Side-chain replacements in a nanobody against MarR

The target is the multiple antibiotic resistance protein MarR: MTVAHHHLSNLQASDSDSTAANSTAAHSTDHALNHVIIEFYEKLSSWEHAIVRDKGFSLSQVHTIELLGVHGAMRMKELADKIGVTTGTLTVQIDKMVEAQWVVRRPHETDRRSILVELTDKGQTLFLEHDALHLQLTTDLTAKMSCEERVVLVNLLSRMNNEF

The starting nanobody, numbered sequentially along its chain, is: QWQLVESGGGLVQAGGSLRLSCTASGFTGSIIAMGWYRQTAGNEREWVALITNTGRAAYADSVKGRFTISRDNAKNTVYLQMNSLKPEDTAVYYCTAVELNRKDFSLTRYWGQGTPVTVSS

In silico complex, binder last:
């Protein structure tokens, strides 16, 4: 577009030098990026809510299943660190997941003070099915993008994730 | 109407091999995963293997290294190559498919009629 007016042609208030124009354009792009990121997050959050709505899961429990599926059995401390909660908070969540038969606790083979959390067969099938749902969404969302565009998107999002 | 058509079962001696297949047709949603469960008399169905629409596969510990699941997306067909069969593998093998409804994102699991496999010692 021309944006600009917004687009382009219309965003600036003066005939100021190129430094001012570049600063104004950079702020416009930053606002556009901010809006797109927030909207994408809101839509993704809504989608995640919808896929767990009738299954008795919380989003936190699904995230835990994903971590265990990707990384395998994990020590309670390692899992709590990856989720960003205390081990006490994680214990409450894991107790519910054990009751639902998604995970088990087992002693670490060589570190007797450590307890591992591991997916059951039921938990493993849930992880695979949920992982397939996420990939299907990604495929649908990027279906009109070229292969080159998808590679660029991976690179740019990865760089953003590294800035956290 | 949806169908899951299974084939490839039978009788085989311990140490032998069988290849099961299952073809899905008549589904209106996306089949995001296919796989197998097995059942012996008097017991609950036991998960064996699952493969997703992207080719990621997982296996029950009791079959890892002996069984391989694969999928032909063009034919909507899943295969289970069963090697080094043991008498404990004797069961009725049920194909399963998981369908995604794209409008509400609900998942529905479907089951085949079952394919008997007997492994004699």
């Amino acid at each position: 577009m021309t944006v600009a007016h917004h687009h382009l042609s219309n965003l600036q208030a003066s005939d100021s030098d190129s430094t001012a124009a570049n600063s104004t354009a950079a702020h416009s792009t930053d606002h556009a990026l901010n809006h797109v990121i927030i909207e994408f997050y809101e839509k993704l959050s809504s989608w995640e809510h919808a896929i767990v709505r009738d299954k008795g899961f919380s989003l936190s429990q699904v995230h835990t299943i994903e971590l265990l599926g990707v990384h395998g059995a994990m020590r309670m401390k390692e899992l709590a660190d990856k989720i960003g909660v205390t081990t006490g908070t994680l214990t409450v969540q894991i107790d519910k997941m054990v009751e639902a038969q998604w995970v088990v606790r087992r002693p670490h083979e060589t570190d007797r003070r450590s307890i591992l959390v591991e997916l059951t067969d039921k938990g493993q099938t849930l992880f695979l099915e949920h992982d397939a749902l996420h990939l299907q969404l990604t495929t649908d969302l990027t279906a009109k993008m070229s292969c080159e565009e998808r590679v660029v998107l991976v690179n740019l999002l990865s760089r953003m994730n590294n800035e956290f | 109407q949806w169908q899951l058509v299974e084939s490839g079962g039978g009788l085989v001696q311990a140490g032998g091999s069988l290849r099961l297949s299952c073809t899905a047709s008549g589904f209106t949603g996306s089949i995001i995963a296919m796989g197998w469960y097995r059942q012996t008399a008097g017991n609950e169905r036991e998960w064996v293997a699952l493969i997703t629409n992207t080719g990621r596969a997982a296996y029950a510990d009791s079959v890892k290294g002996r069984f391989t699941i694969s999928r032909d997306n063009a034919k909507n067909t899943v295969y289970l190559q069963m090697n080094s069969l043991k008498p404990e593998d004797t069961a009725v093998y049920y194909c399963t498919a998981v369908e995604l409804n794209r409008k509400d994102f609900s998942l529905t699991r479907y089951w085949g009629q079952g394919t008997p496999v007997t492994v004699s010692s």

All structures here are computed, so every effect on binding is a prediction rather than a measurement.

Problem 1. How does the CDR3 replacement L100V compare with the starting nanobody?

Solution. It scores far above the start and becomes the parent, the design on which further candidates are built. Valine keeps leucine's contacts with target Leu133 and Gln136. Binder Asn53 moves its hydrogen bond from target Gln136 to the backbone of target Ala132, and some packing shifts elsewhere. The shorter side chain may let the neighboring loops settle better against the helix.

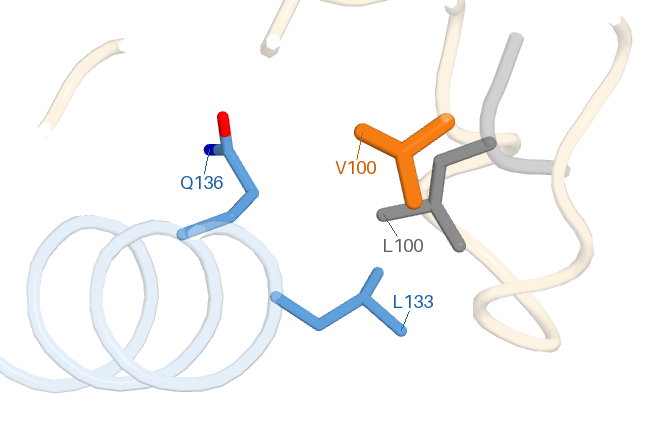
L100V is shown with the old side chain gray, the new one orange, and target Leu133 and Gln136 blue. Throughout, dashed lines are the polar contacts of just the one model drawn; only those that persist from model to model count as bonds in the text.

Problem 2. What does T54D/R102A, in CDR2 and CDR3, do?

Solution. Predicted affinity decreases sharply. Alanine cannot keep binder Arg102's salt bridge to target Asp140 or its contact with target Gln136. Binder Asp54 still meets target Leu135 but loses target Asp131, perhaps because the two carboxylates repel. Either replacement could be responsible.

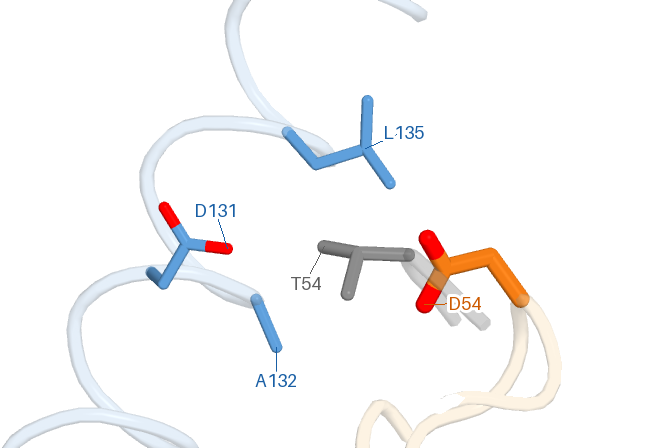
T54D appears beside target Asp131, Ala132 and Leu135.

Problem 3. How does the CDR3 replacement R109E fare?

Solution. It scores below the parent. Binder Arg109 forms a salt bridge with target Glu129, whereas glutamate finds no lasting partner. The likely cause is the exchange of an attractive charge pair for like charges.

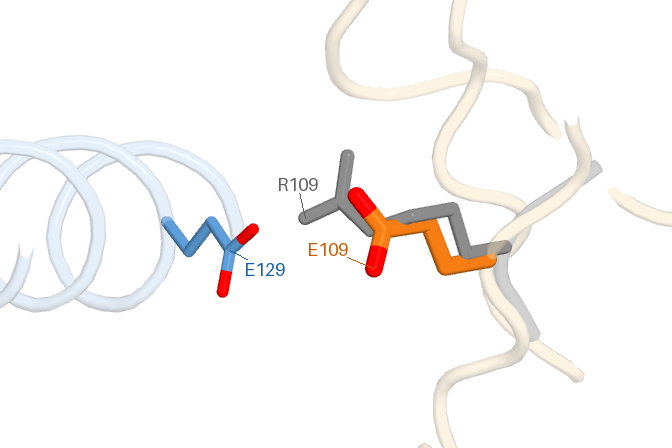
R109E is drawn with target Glu129.

Problem 4. What follows from I32V/R56K, in CDR1 and CDR2?

Solution. The pair is predicted to destabilize the complex. Binder Val32, one carbon smaller than isoleucine, keeps target Ala132 but no longer reaches Leu133. Binder Lys56 preserves the salt bridge to target Asp131 and the contact with Leu128, yet loses Phe127. Since the charges are unchanged, thinner packing at either site is a plausible explanation.

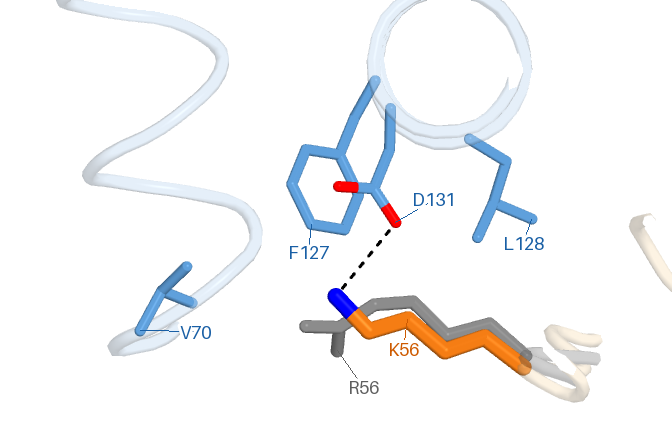
R56K is shown among target Val70, Phe127, Leu128 and Asp131.

Problem 5. Where does I32E/L107Y, in CDR1 and CDR3, stand?

Solution. This candidate scores far below the parent. Binder Ile32 and Leu107 both lie against target Leu133 in the parent, but the candidate cannot be placed reliably, so its contacts are unknown. A charge or a bulky ring may be hard to accommodate on that nonpolar patch.

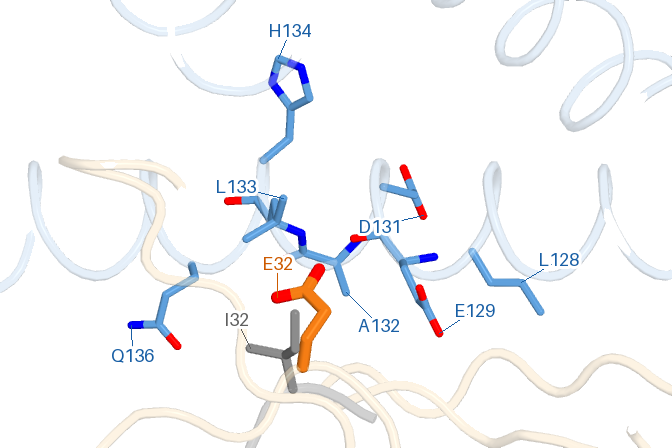
I32E is laid onto the parent's pose near target Ala132, Leu133 and Gln136.

Problem 6. What is the effect of S30G/R56S, in CDR1 and CDR2?

Solution. There is a large decrease in predicted affinity. Binder position 30 only grazes target Gln136 as either serine or glycine. Binder Ser56, however, gives up arginine's salt bridge to target Asp131 and its contact with Phe127, and scarcely reaches Leu128. The contacts point toward position 56, although the replacements are not tested separately.

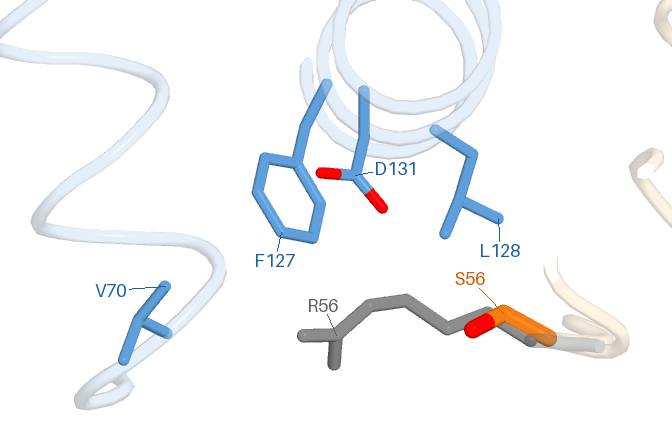
R56S appears with target Phe127, Leu128 and Asp131.

Problem 7. How does T54Q/V98Y, in CDR2 and CDR3, compare?

Solution. It scores below the parent. Binder Tyr98 rests against target Glu129 and hydrogen-bonds to it, where valine hardly made contact. Meanwhile binder Gln54 loses target Asp131, binder Asn53 loses its bond to the target Ala132 backbone, and binder Val100 leaves target Gln136. The new hydrogen bond apparently does not repay the disturbance around it.

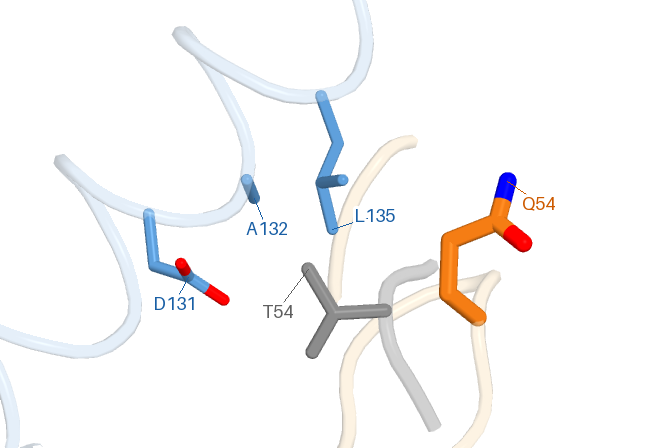
T54Q is drawn beside target Asp131, Ala132 and Leu135.

Problem 8. What happens with S30P/F105Y, in CDR1 and CDR3?

Solution. Predicted affinity increases, and this candidate becomes the parent. Binder Tyr105 retains phenylalanine's contacts with target Trp47, Leu133, Gln136 and Leu137, while its hydroxyl allows a hydrogen bond to Asp140. Binder Pro30 sits against target Gln136, which serine only brushed, and may also stiffen CDR1. Both replacements could contribute.

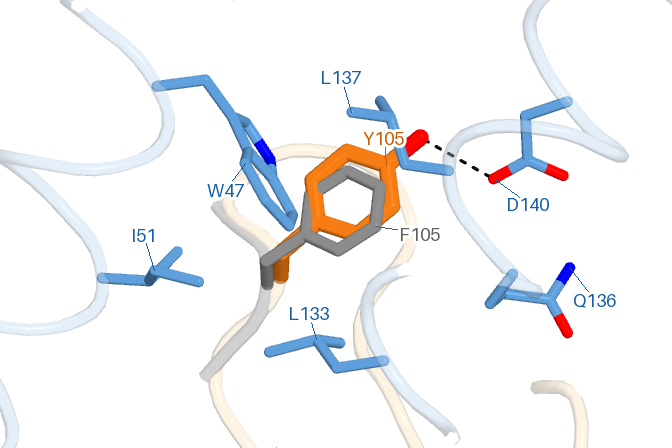
F105Y is shown among target Trp47, Leu133, Gln136, Leu137 and Asp140.

Problem 9. How does N53V/Y105V, in CDR2 and CDR3, fare?

Solution. It is predicted to destabilize the complex greatly. Binder Val53 has no persistent contact, whereas asparagine bonded to the target Ala132 backbone and touched Leu135. Binder Val105 meets target Trp47, Ile51 and Leu133 but loses Gln136, Leu137 and the hydrogen bond to Asp140. Valine probably lacks the polar groups these sites use, as well as the ring's reach.

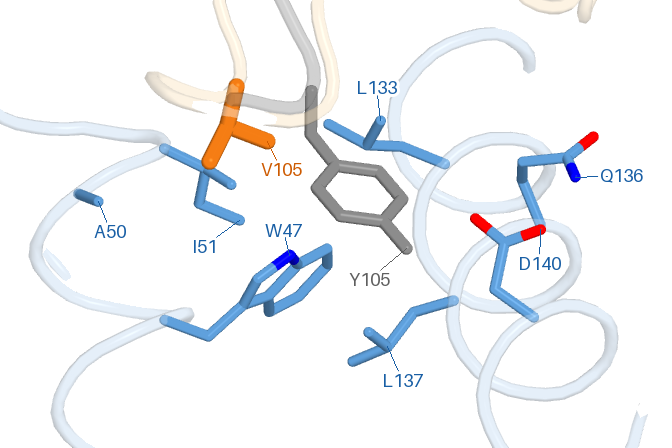
Y105V appears with target Trp47, Ile51, Leu133 and Asp140.

Problem 10. What does I32W/R102H, in CDR1 and CDR3, do?

Solution. The candidate scores far below the parent. No dependable binding arrangement emerges, so only the parent's contacts offer clues. Tryptophan may be too large for binder Ile32's place against target Ala132, Leu133 and Gln136. Histidine, shorter and mostly neutral, would probably be a poor substitute in the salt bridge to target Asp140.

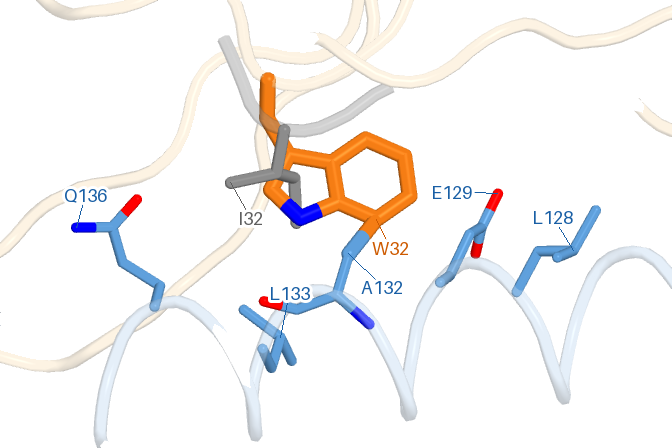
I32W is drawn near target Ala132, Leu133 and Gln136.

Problem 11. Where does V100L/R102K, both in CDR3, stand?

Solution. Predicted affinity decreases. Binder Leu100 touches the same residues as valine, but binder Pro30 loses target Gln136, and binder Ile32 loses target Leu133 and Gln136. Binder Lys102 keeps the salt bridge to target Asp140 without arginine's additional packing. Leucine may hold CDR1 away, consistent with the first candidate's result, though lysine could share the cost.

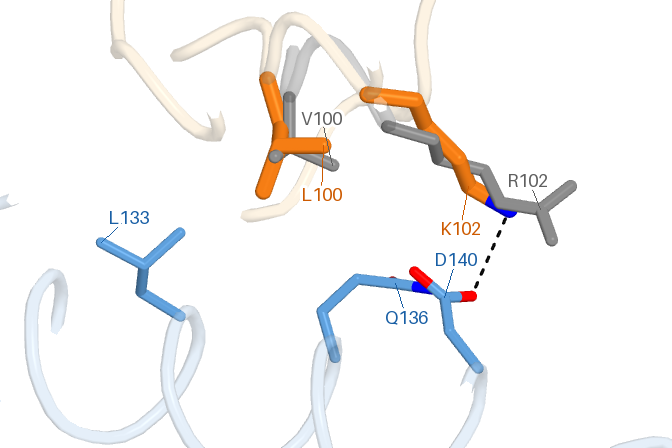
V100L/R102K is shown with target Leu133, Gln136 and Asp140.

Problem 12. What follows from T52V/Y59N, both in CDR2?

Solution. It scores about level with the parent, which is retained. Binder Val52, similar in shape to threonine, covers the same target Leu128 and Ala132, suggesting that the hydroxyl is dispensable. Binder Asn59 drops tyrosine's faint contact with target Asp121. The backbone of binder Asp61 gains a hydrogen bond to that residue, while some CDR2 packing is lost.

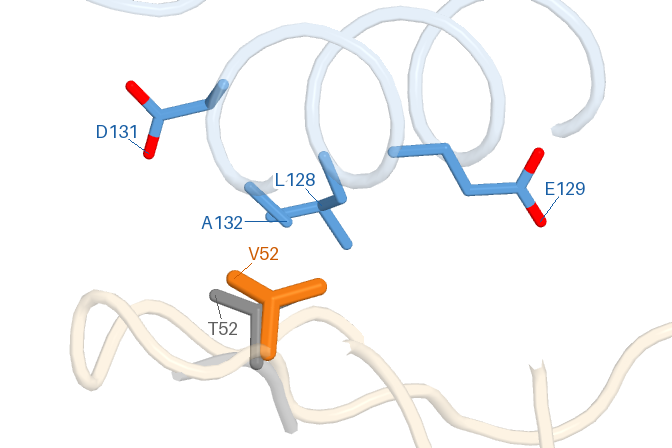
T52V appears beside target Leu128 and Ala132.

Problem 13. How does A58Y/Y105V, in CDR2 and CDR3, compare?

Solution. Predicted affinity decreases steeply. The modeled placement is too uncertain for contacts to be read. Tyrosine may crowd target Leu128, where binder Ala58 fits in the parent, and valine removes the ring and hydroxyl of binder Tyr105. Both candidates containing Y105V fare badly, but neither isolates it.

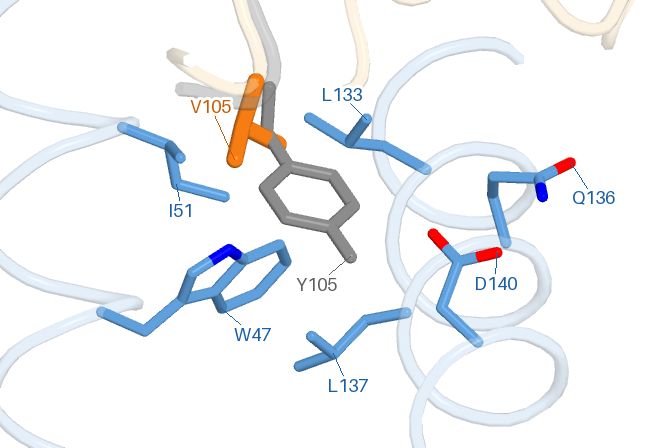
Y105V is laid onto the parent's pose near target Trp47, Leu133, Leu137 and Asp140.

Problem 14. What is the effect of T54G/A58G, both in CDR2?

Solution. The pair is predicted to stabilize the complex and is carried forward in a new parent. Binder Thr54 contacted target Asp131, Ala132 and Leu135, and binder Ala58 contacted target Leu128; the glycines merely skim Leu135 and Leu128, respectively. However, the binder's framework Trp47 now reaches target Leu128, and binder Arg56 adds packing against target Asp131. Removing small side chains may let larger neighbors fit more closely, though neither glycine can be credited alone.

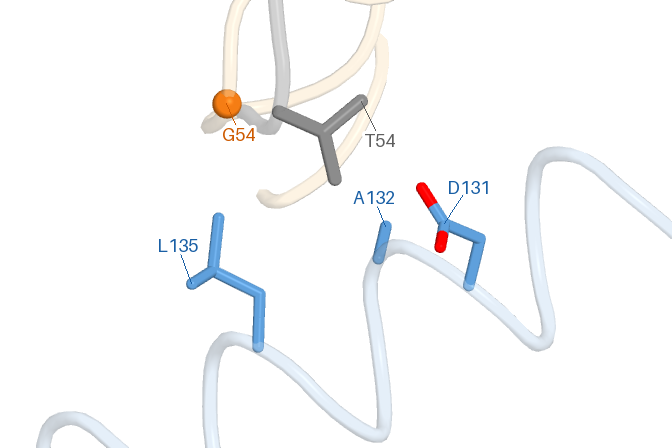
T54G is drawn with target Asp131, Ala132 and Leu135.

Problem 15. What happens with I32T/L107Q, in CDR1 and CDR3?

Solution. Predicted affinity is essentially unchanged, and the parent stays. Binder Thr32 keeps target Gln136 but loses Ala132 and Leu133. Where leucine made only glancing contacts, binder Gln107 lies against target Leu133 and hydrogen-bonds to target Lys55 and the Glu129 backbone. Binder Asn53 loses its bond to target Ala132, so gains and losses may cancel.

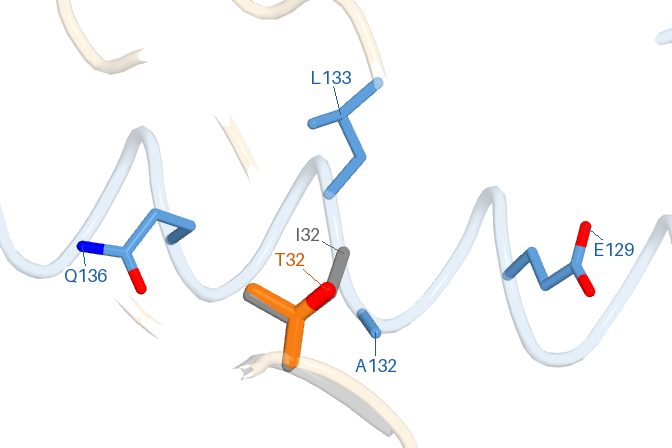
I32T is shown near target Ala132, Leu133 and Gln136.

Problem 16. How does P30L/A57T, in CDR1 and CDR2, fare?

Solution. It scores roughly the same as the parent and is not adopted. Binder Leu30 has looser contact with target Gln136 than proline did, and binder position 57 stays at the fringe of target Leu128. Some CDR3 packing also disappears, so the contacts do not explain the even result.

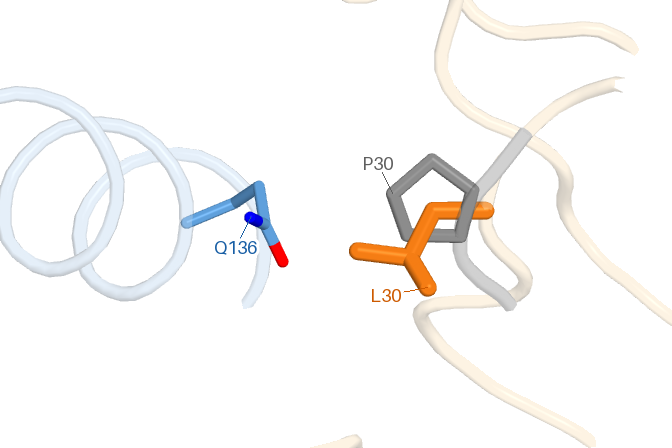
P30L appears beside target Gln136.

The best design overall is candidate 14, which carries S30P/T54G/A58G/L100V/F105Y and scores far above the start, with a confidently modeled interface. Its sequence is: QWQLVESGGGLVQAGGSLRLSCTASGFTGPIIAMGWYRQTAGNEREWVALITNGGRAGYADSVKGRFTISRDNAKNTVYLQMNSLKPEDTAVYYCTAVEVNRKDYSLTRYWGQGTPVTVSS

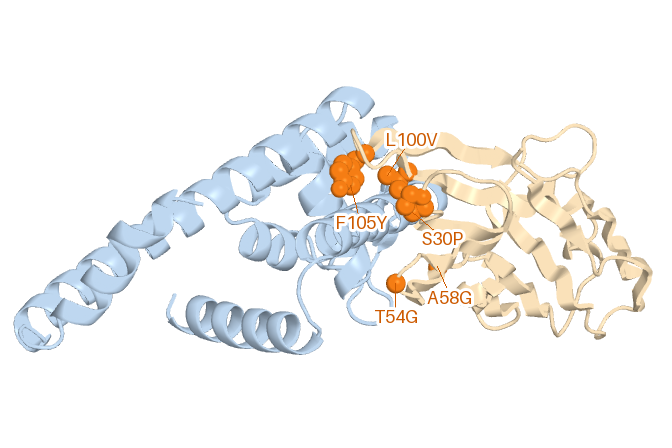
The whole final complex shows the target in pale blue and the binder in pale orange, with side chains that differ from the start as orange spheres.

Against this helical surface of MarR, the predictions favor binder arginines at 56, 102 and 109, paired with target Asp131, Asp140 and Glu129, respectively. They favor tyrosine at binder 105, spanning the nonpolar patch around target Trp47 and Leu133 while bonding to Asp140, and asparagine at binder 53 for the target Ala132 backbone. Binder Trp47, Leu50 and Thr52 cover target Leu128.

Between these anchors, the predictions favor compact binder residues: valine over leucine at 100, isoleucine at 32, and glycines together at 54 and 58. Binder positions 30, 52, 57 and 59 appear more tolerant. The predictions argue against placing acids opposite the target's acids, shortening the arginines, removing the ring at 105, or introducing large aromatics at 32 and 58, although most of these cautions rest on paired replacements.